The starting design is a 67-residue minibinder modelled against the protein DRO65_03310. It sits with three strands and a loop against the target, while its second helix rests on a neighbouring target loop. All structures and binding outcomes described here come from calculation, not experiment.

Target sequence: MSQKDRLSLEEGEFLIRLARKAIEKFVSTLSPPSVPEEYPKALSNKKGVFVTILTYPNEELRGCIGIVYPIKPLVKGVIEAACSAAQDPRFEPLTKEELKKVVLEVSVLSEPKEIEVEEPKDFVNKITIGKDGLLLVYGGYSSVFLPQVPVEQNWNVKEYLENLCLKAGLPFDAWLFYPIKLYKFQAQIFKEVKPEGKVVEVNLSERL

Starting design: MTLREYAREQGLEDLPNIEFEMREDPDNAVLTALDREGRYLNVRIKKAGFESDPRLQRFVALVKRFN

The binder's third strand runs through the middle of the site, reaching target Val68 and the target strand from Ser142 to Val144. Its first two strands lie near target Tyr141 and Gly169, and its helix covers target Pro89. Each variant makes one change to the incumbent, the best design so far, and is compared with it.

The first variant carries Leu34Tyr, in the binder's second strand, where leucine rests against target Ser142. Predicted binding is weaker. The variant cannot be placed reliably on the target, so it is only an inference that a rigid aromatic ring fits here less well than leucine.

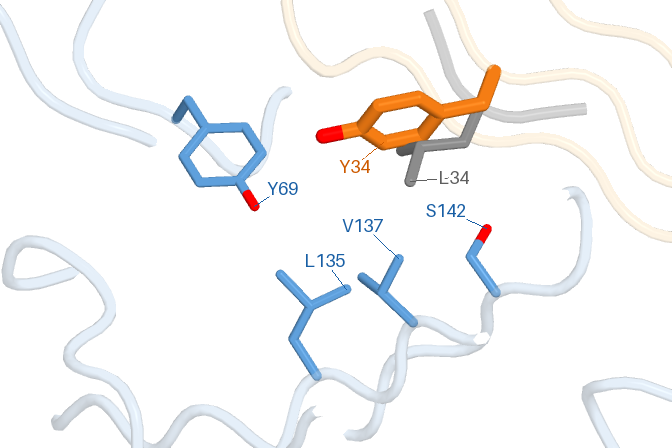
Leu34Tyr is shown with the old side chain in gray, the new one in orange, and target Tyr69, Leu135, Val137 and Ser142 in blue. Here and below, any dashes link polar atoms that lie close in one sampled model; only those that persist from model to model count as bonds in the text.

Arg23Ile replaces a first-strand arginine that lies against target Tyr141 and Gly169 and hydrogen-bonds to the Gly169 backbone. The calculation disfavors it. No dependable pose emerges, but isoleucine is shorter and has no side-chain donor, so lost reach and hydrogen bonding are plausible causes.

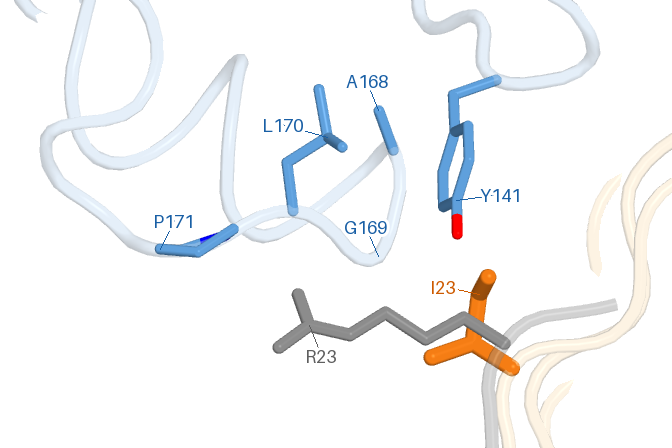
Arg23Ile is shown with target Tyr141 and Ala168 through Pro171.

In the third strand, Gly38Ile adds a side chain to a residue whose backbone hydrogen-bonds to that of target Val68. Predicted binding is greatly reduced, and the complex becomes uncertain. Glycine lets backbones approach closely and adopts conformations that are difficult for a branched residue; either property may matter here.

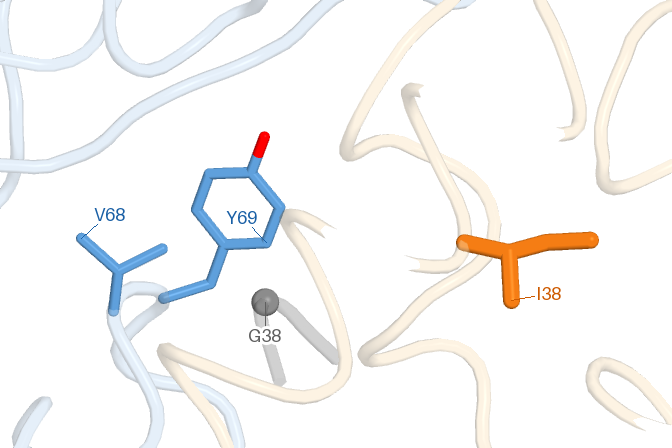
Gly38Ile is laid onto the incumbent's pose beside target Val68 and Tyr69.

Further along that strand, Tyr40Gln changes a residue that contacts target Ser142, Ser143 and Val144 and hydrogen-bonds to the Ser142 backbone. This variant is strongly disfavored by the calculation. Its contacts cannot be trusted, but a flexible, neutral glutamine may give up the ring's packing and supply little in return.

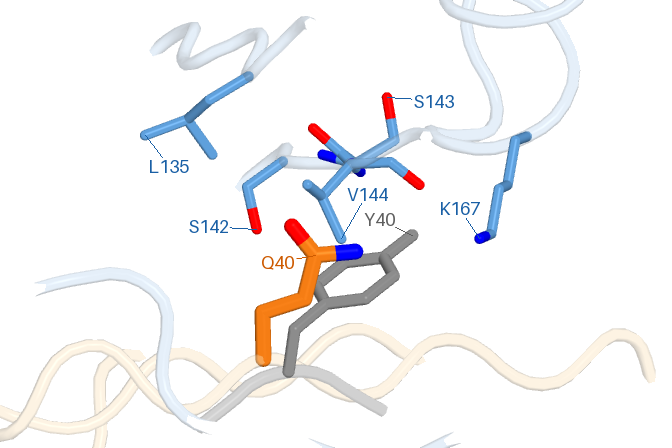
Tyr40Gln appears with target Leu135, Ser142 through Val144, and Lys167.

Asp35Tyr alters a second-strand residue that only grazes target Tyr69. Predicted binding is much weaker, with no reliable placement. So slight an original contact does not explain the result, although a large ring might disturb the binder's adjoining loop.

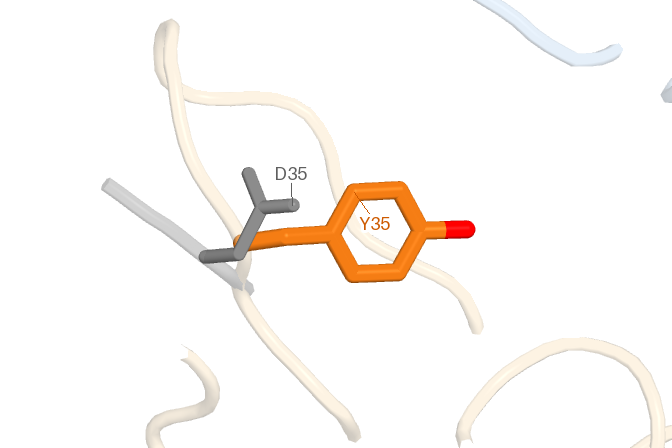
Asp35Tyr is laid onto the incumbent's pose.

In the second helix, Phe66Ser removes a ring that lightly touches target Glu80 and Ser84. The calculation heavily disfavors the change and settles on no clear pose. Since the phenylalanine hardly meets the target, its role may be to support the binder's own fold.

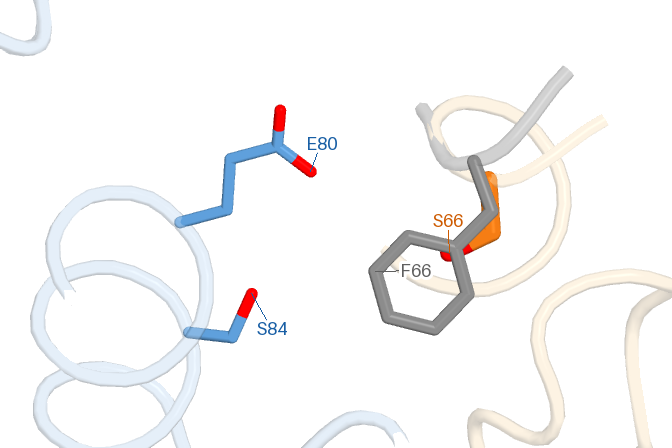
Phe66Ser is shown near target Glu80 and Ser84.

Thr32Leu changes a second-strand threonine that brushes target Gly140, Ser142, Lys167 and Ala168. Predicted binding is sharply reduced. The resulting structure is uncertain, but a forked, wholly nonpolar side chain may suit these polar backbone surroundings poorly.

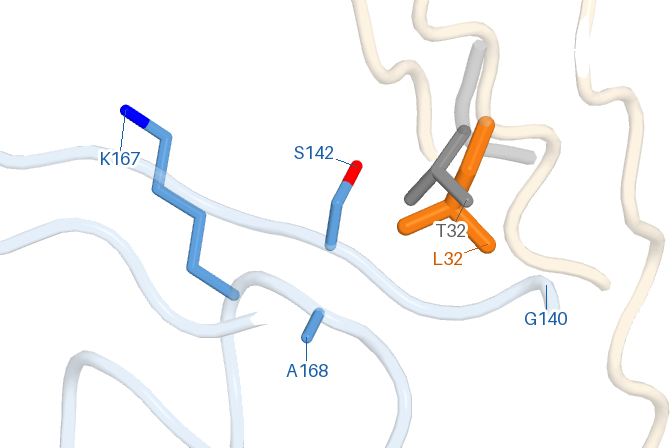
Thr32Leu is shown among target Gly140, Ser142, Lys167 and Ala168.

Tyr40Arg exchanges the binder tyrosine lying along target Ser142 to Val144 for a long, positive residue. The outcome is far weaker predicted binding. Without a credible pose the cause is conjecture: arginine may fit awkwardly, or be repelled by nearby target Lys167.

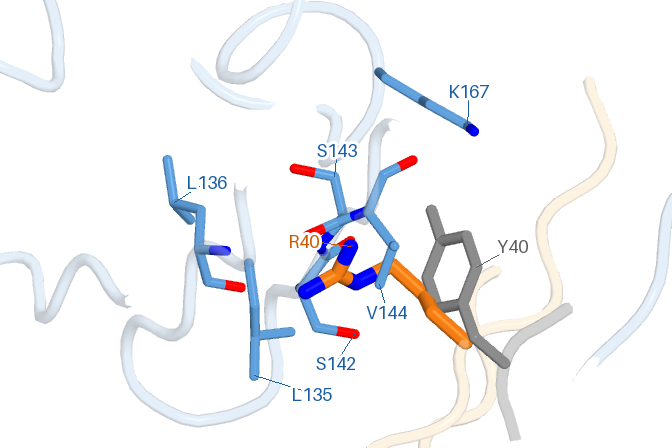
Tyr40Arg is laid onto the incumbent's pose with target Leu135, Leu136, Ser142 through Val144, and Lys167.

Thr32His puts an imidazole ring where threonine skims target Ser142 and its surroundings. Predicted binding is essentially unchanged, and the starting design remains the incumbent. Histidine gains a hydrogen bond to the target's Ser142 backbone, perhaps just repaying the cost of burying a polar group. Comparison with leucine suggests that polarity or shape matters more here than size alone.

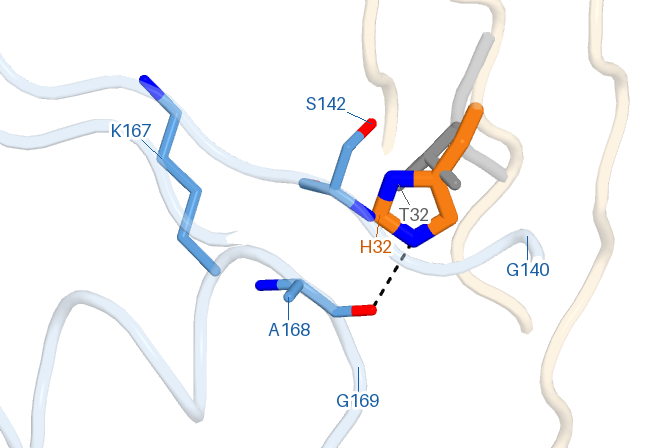
Thr32His appears with target Gly140, Ser142 and Lys167 through Gly169.

Leu62Met changes a second-helix leucine that leans on target Pro89. The calculation strongly favors this variant, which becomes the incumbent. Methionine keeps the proline contact and also reaches target Ser84 and Gln87, while binder Arg39 loses its packing against target Glu80. The longer, unbranched chain probably follows a stretch of surface that leucine cannot cover.

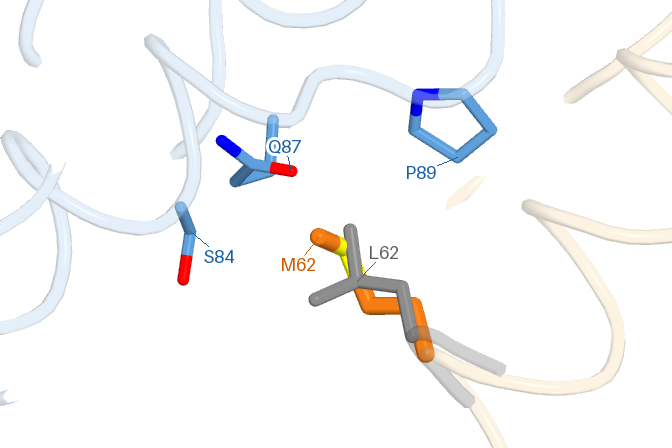
Leu62Met is shown with target Ser84, Gln87 and Pro89.

With binder Met62 in place, Tyr40Asp substitutes a short acid for the ring beside target Ser142 to Val144. Predicted binding is improved, and the change is carried forward. Aspartate retains contact with that stretch and hydrogen-bonds to target Ser142. Elsewhere, binder Thr32 and Asn42 gain hydrogen bonds to the target backbone at Gly140 and Ser142 respectively, and the backbone of binder Glu37 bonds to that of target Tyr69, although binder Arg23 no longer lies against target Tyr141.

The smaller residue may let the strands settle closer together. Its negative charge may also suit nearby target Lys167, which would help explain why neither glutamine nor arginine serves as well.

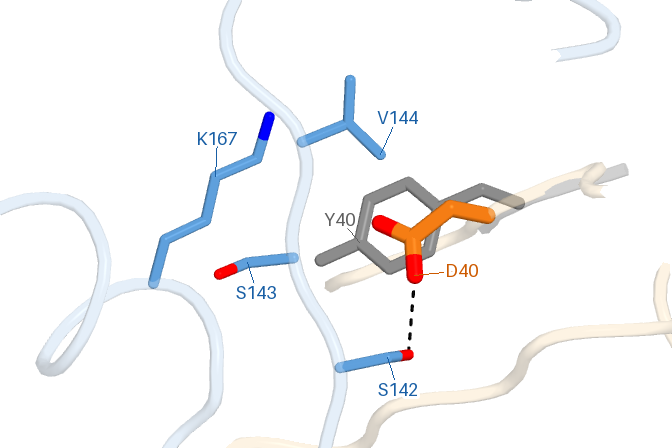
Tyr40Asp is shown with target Ser142 through Val144 and Lys167.

Glu37Met alters the loop between the binder's second and third strands. Besides its backbone bond to target Tyr69, the glutamate touches target Ile71, forms a salt bridge with target Lys72 and sits near the like charge of target Glu80. Predicted binding stays about the same, so glutamate is retained. Methionine preserves the backbone bond and lies against target Ile67, Ile71 and Lys72. Added packing and relief from repulsion appear to offset the missing salt bridge.

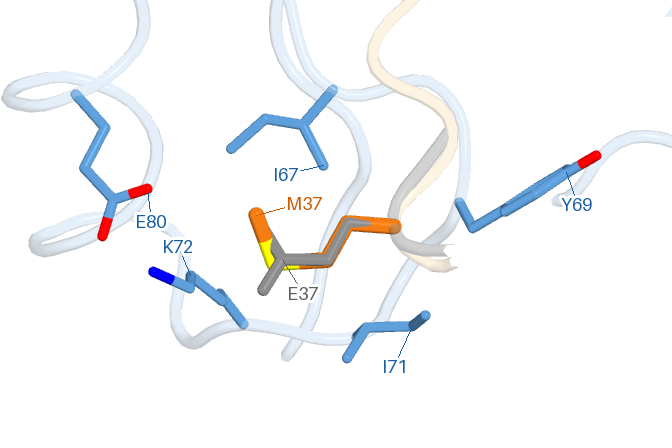
Glu37Met appears with target Ile67, Tyr69, Ile71, Lys72 and Glu80.

Met62Tyr replaces the helix methionine that spans target Ser84, Gln87 and Pro89. It is disfavored by a wide margin in the calculation, which yields no trustworthy complex. Taken with leucine, this suggests that the site rewards slender, flexible reach more than bulk.

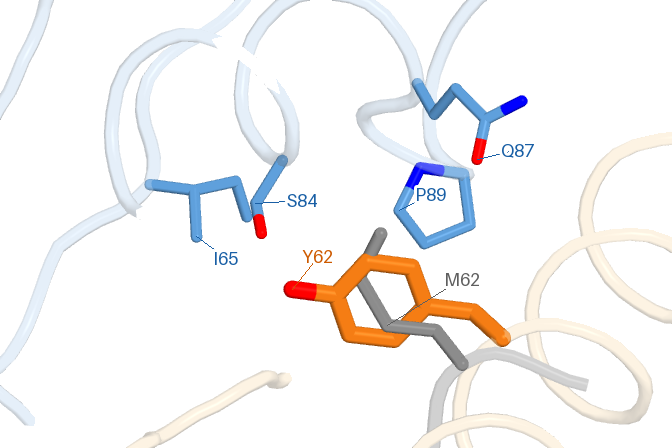
Met62Tyr is shown with target Ile65, Ser84, Gln87 and Pro89.

Asp35Ser removes the charge from the second-strand position at the fringe of target Tyr69. Predicted binding is stronger, making this variant the incumbent. Serine touches Tyr69 just as faintly, and binder Glu37 loses its backbone bond to that residue, so the contacts do not account for the gain. A small neutral residue may suit the adjoining binder loop better than either an acid or a bulky tyrosine.

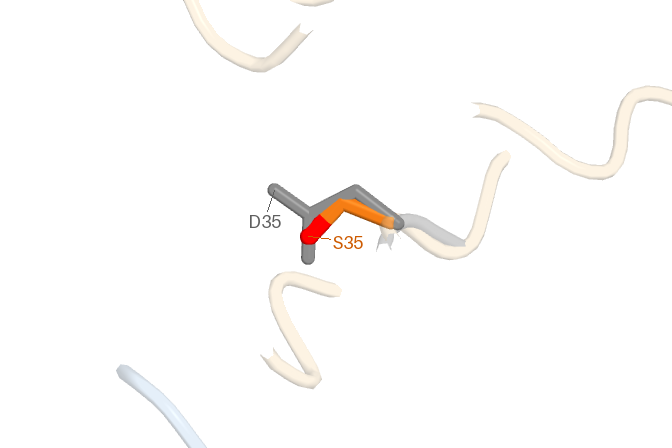
Asp35Ser is shown in close-up.

Glu37Ser shortens the binder loop residue that meets target Ile71 and pairs with target Lys72. Predicted binding is greatly reduced. Serine still touches Ile71, but the salt bridge is gone, and binder Asp40 loses its packing against target Ser142. Unlike methionine, serine probably offers too little surface to compensate.

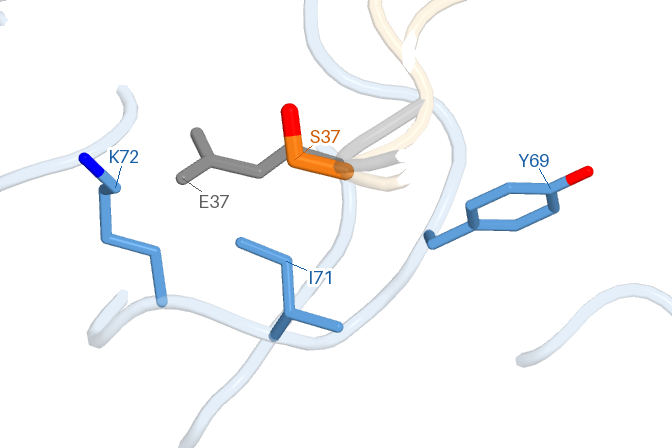
Glu37Ser appears with target Tyr69, Ile71 and Lys72.

Val30Met lengthens a second-strand residue that sits against target Gly169. The calculation strongly disfavors it and leaves its position on the target unresolved. There may be little room against the target backbone, and valine's preference for strand conformations may also count.

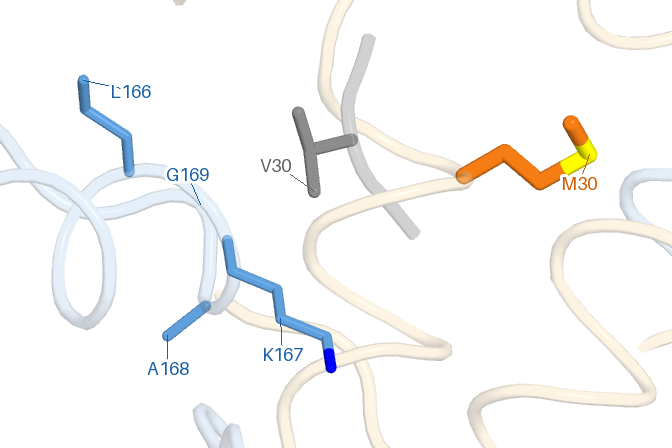
Val30Met is laid onto the incumbent's pose beside target Leu166 through Gly169.

Glu37Ala leaves a methyl group in place of the glutamate that engages target Ile71 and Lys72. Much weaker predicted binding follows, with no dependable pose. Alanine presumably supplies neither glutamate's charge pairing nor methionine's broad packing.

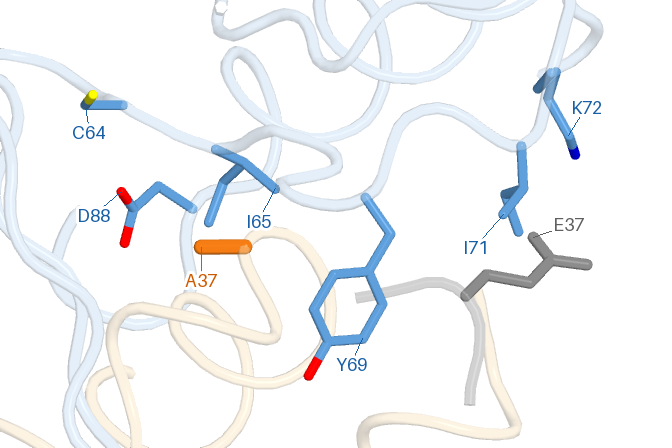
Glu37Ala is laid onto the incumbent's pose with target residues including Tyr69, Ile71 and Lys72.

The best design overall combines Leu62Met, Tyr40Asp and Asp35Ser. Its predicted binding is far stronger than that of the starting design, and its interface is modelled with confidence.

Final design: MTLREYAREQGLEDLPNIEFEMREDPDNAVLTALSREGRDLNVRIKKAGFESDPRLQRFVAMVKRFN

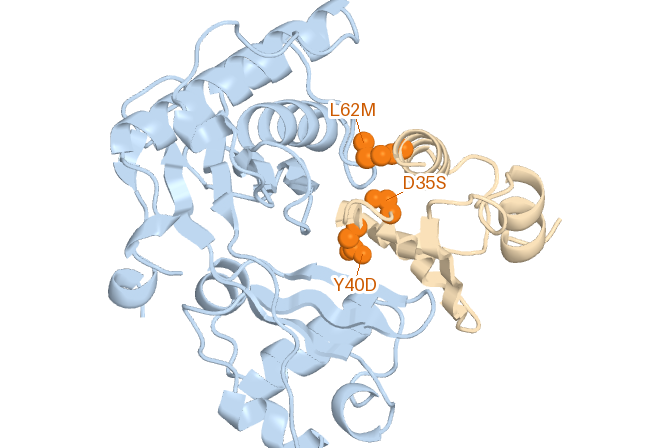
The final complex is shown with the target in pale blue, the binder in pale orange, and the side chains from Asp35Ser, Tyr40Asp and Leu62Met as orange spheres.

Against this target, the predictions favor a closely fitted, hydrogen-bonded third strand. Binder Gly38 pairs with the backbone of target Val68, a short acid at binder position 40 meets target Ser142, and binder Asn42 bonds to the target backbone at Ser142 and Lys167. On the helix, they favor a flexible methionine at position 62, reaching across target Ser84, Gln87 and Pro89. Binder Arg58 pairs with target Glu92 and binder Arg39 with target Glu80 in the model, though no variant tests these arginines or Asn42.

Around this core, the calculations prefer a long side chain at binder position 37, either glutamate or methionine, facing target Ile71 and Lys72. They also favor a small neutral residue at binder position 35, threonine or histidine at 32, and keeping the binder's Arg23, Val30, Leu34 and Phe66 over the replacements tried. The binder changes they argue against include added bulk at 30, 34, 35 or 38, leucine at 32, a short side chain at 37, glutamine or arginine at 40, and tyrosine at 62.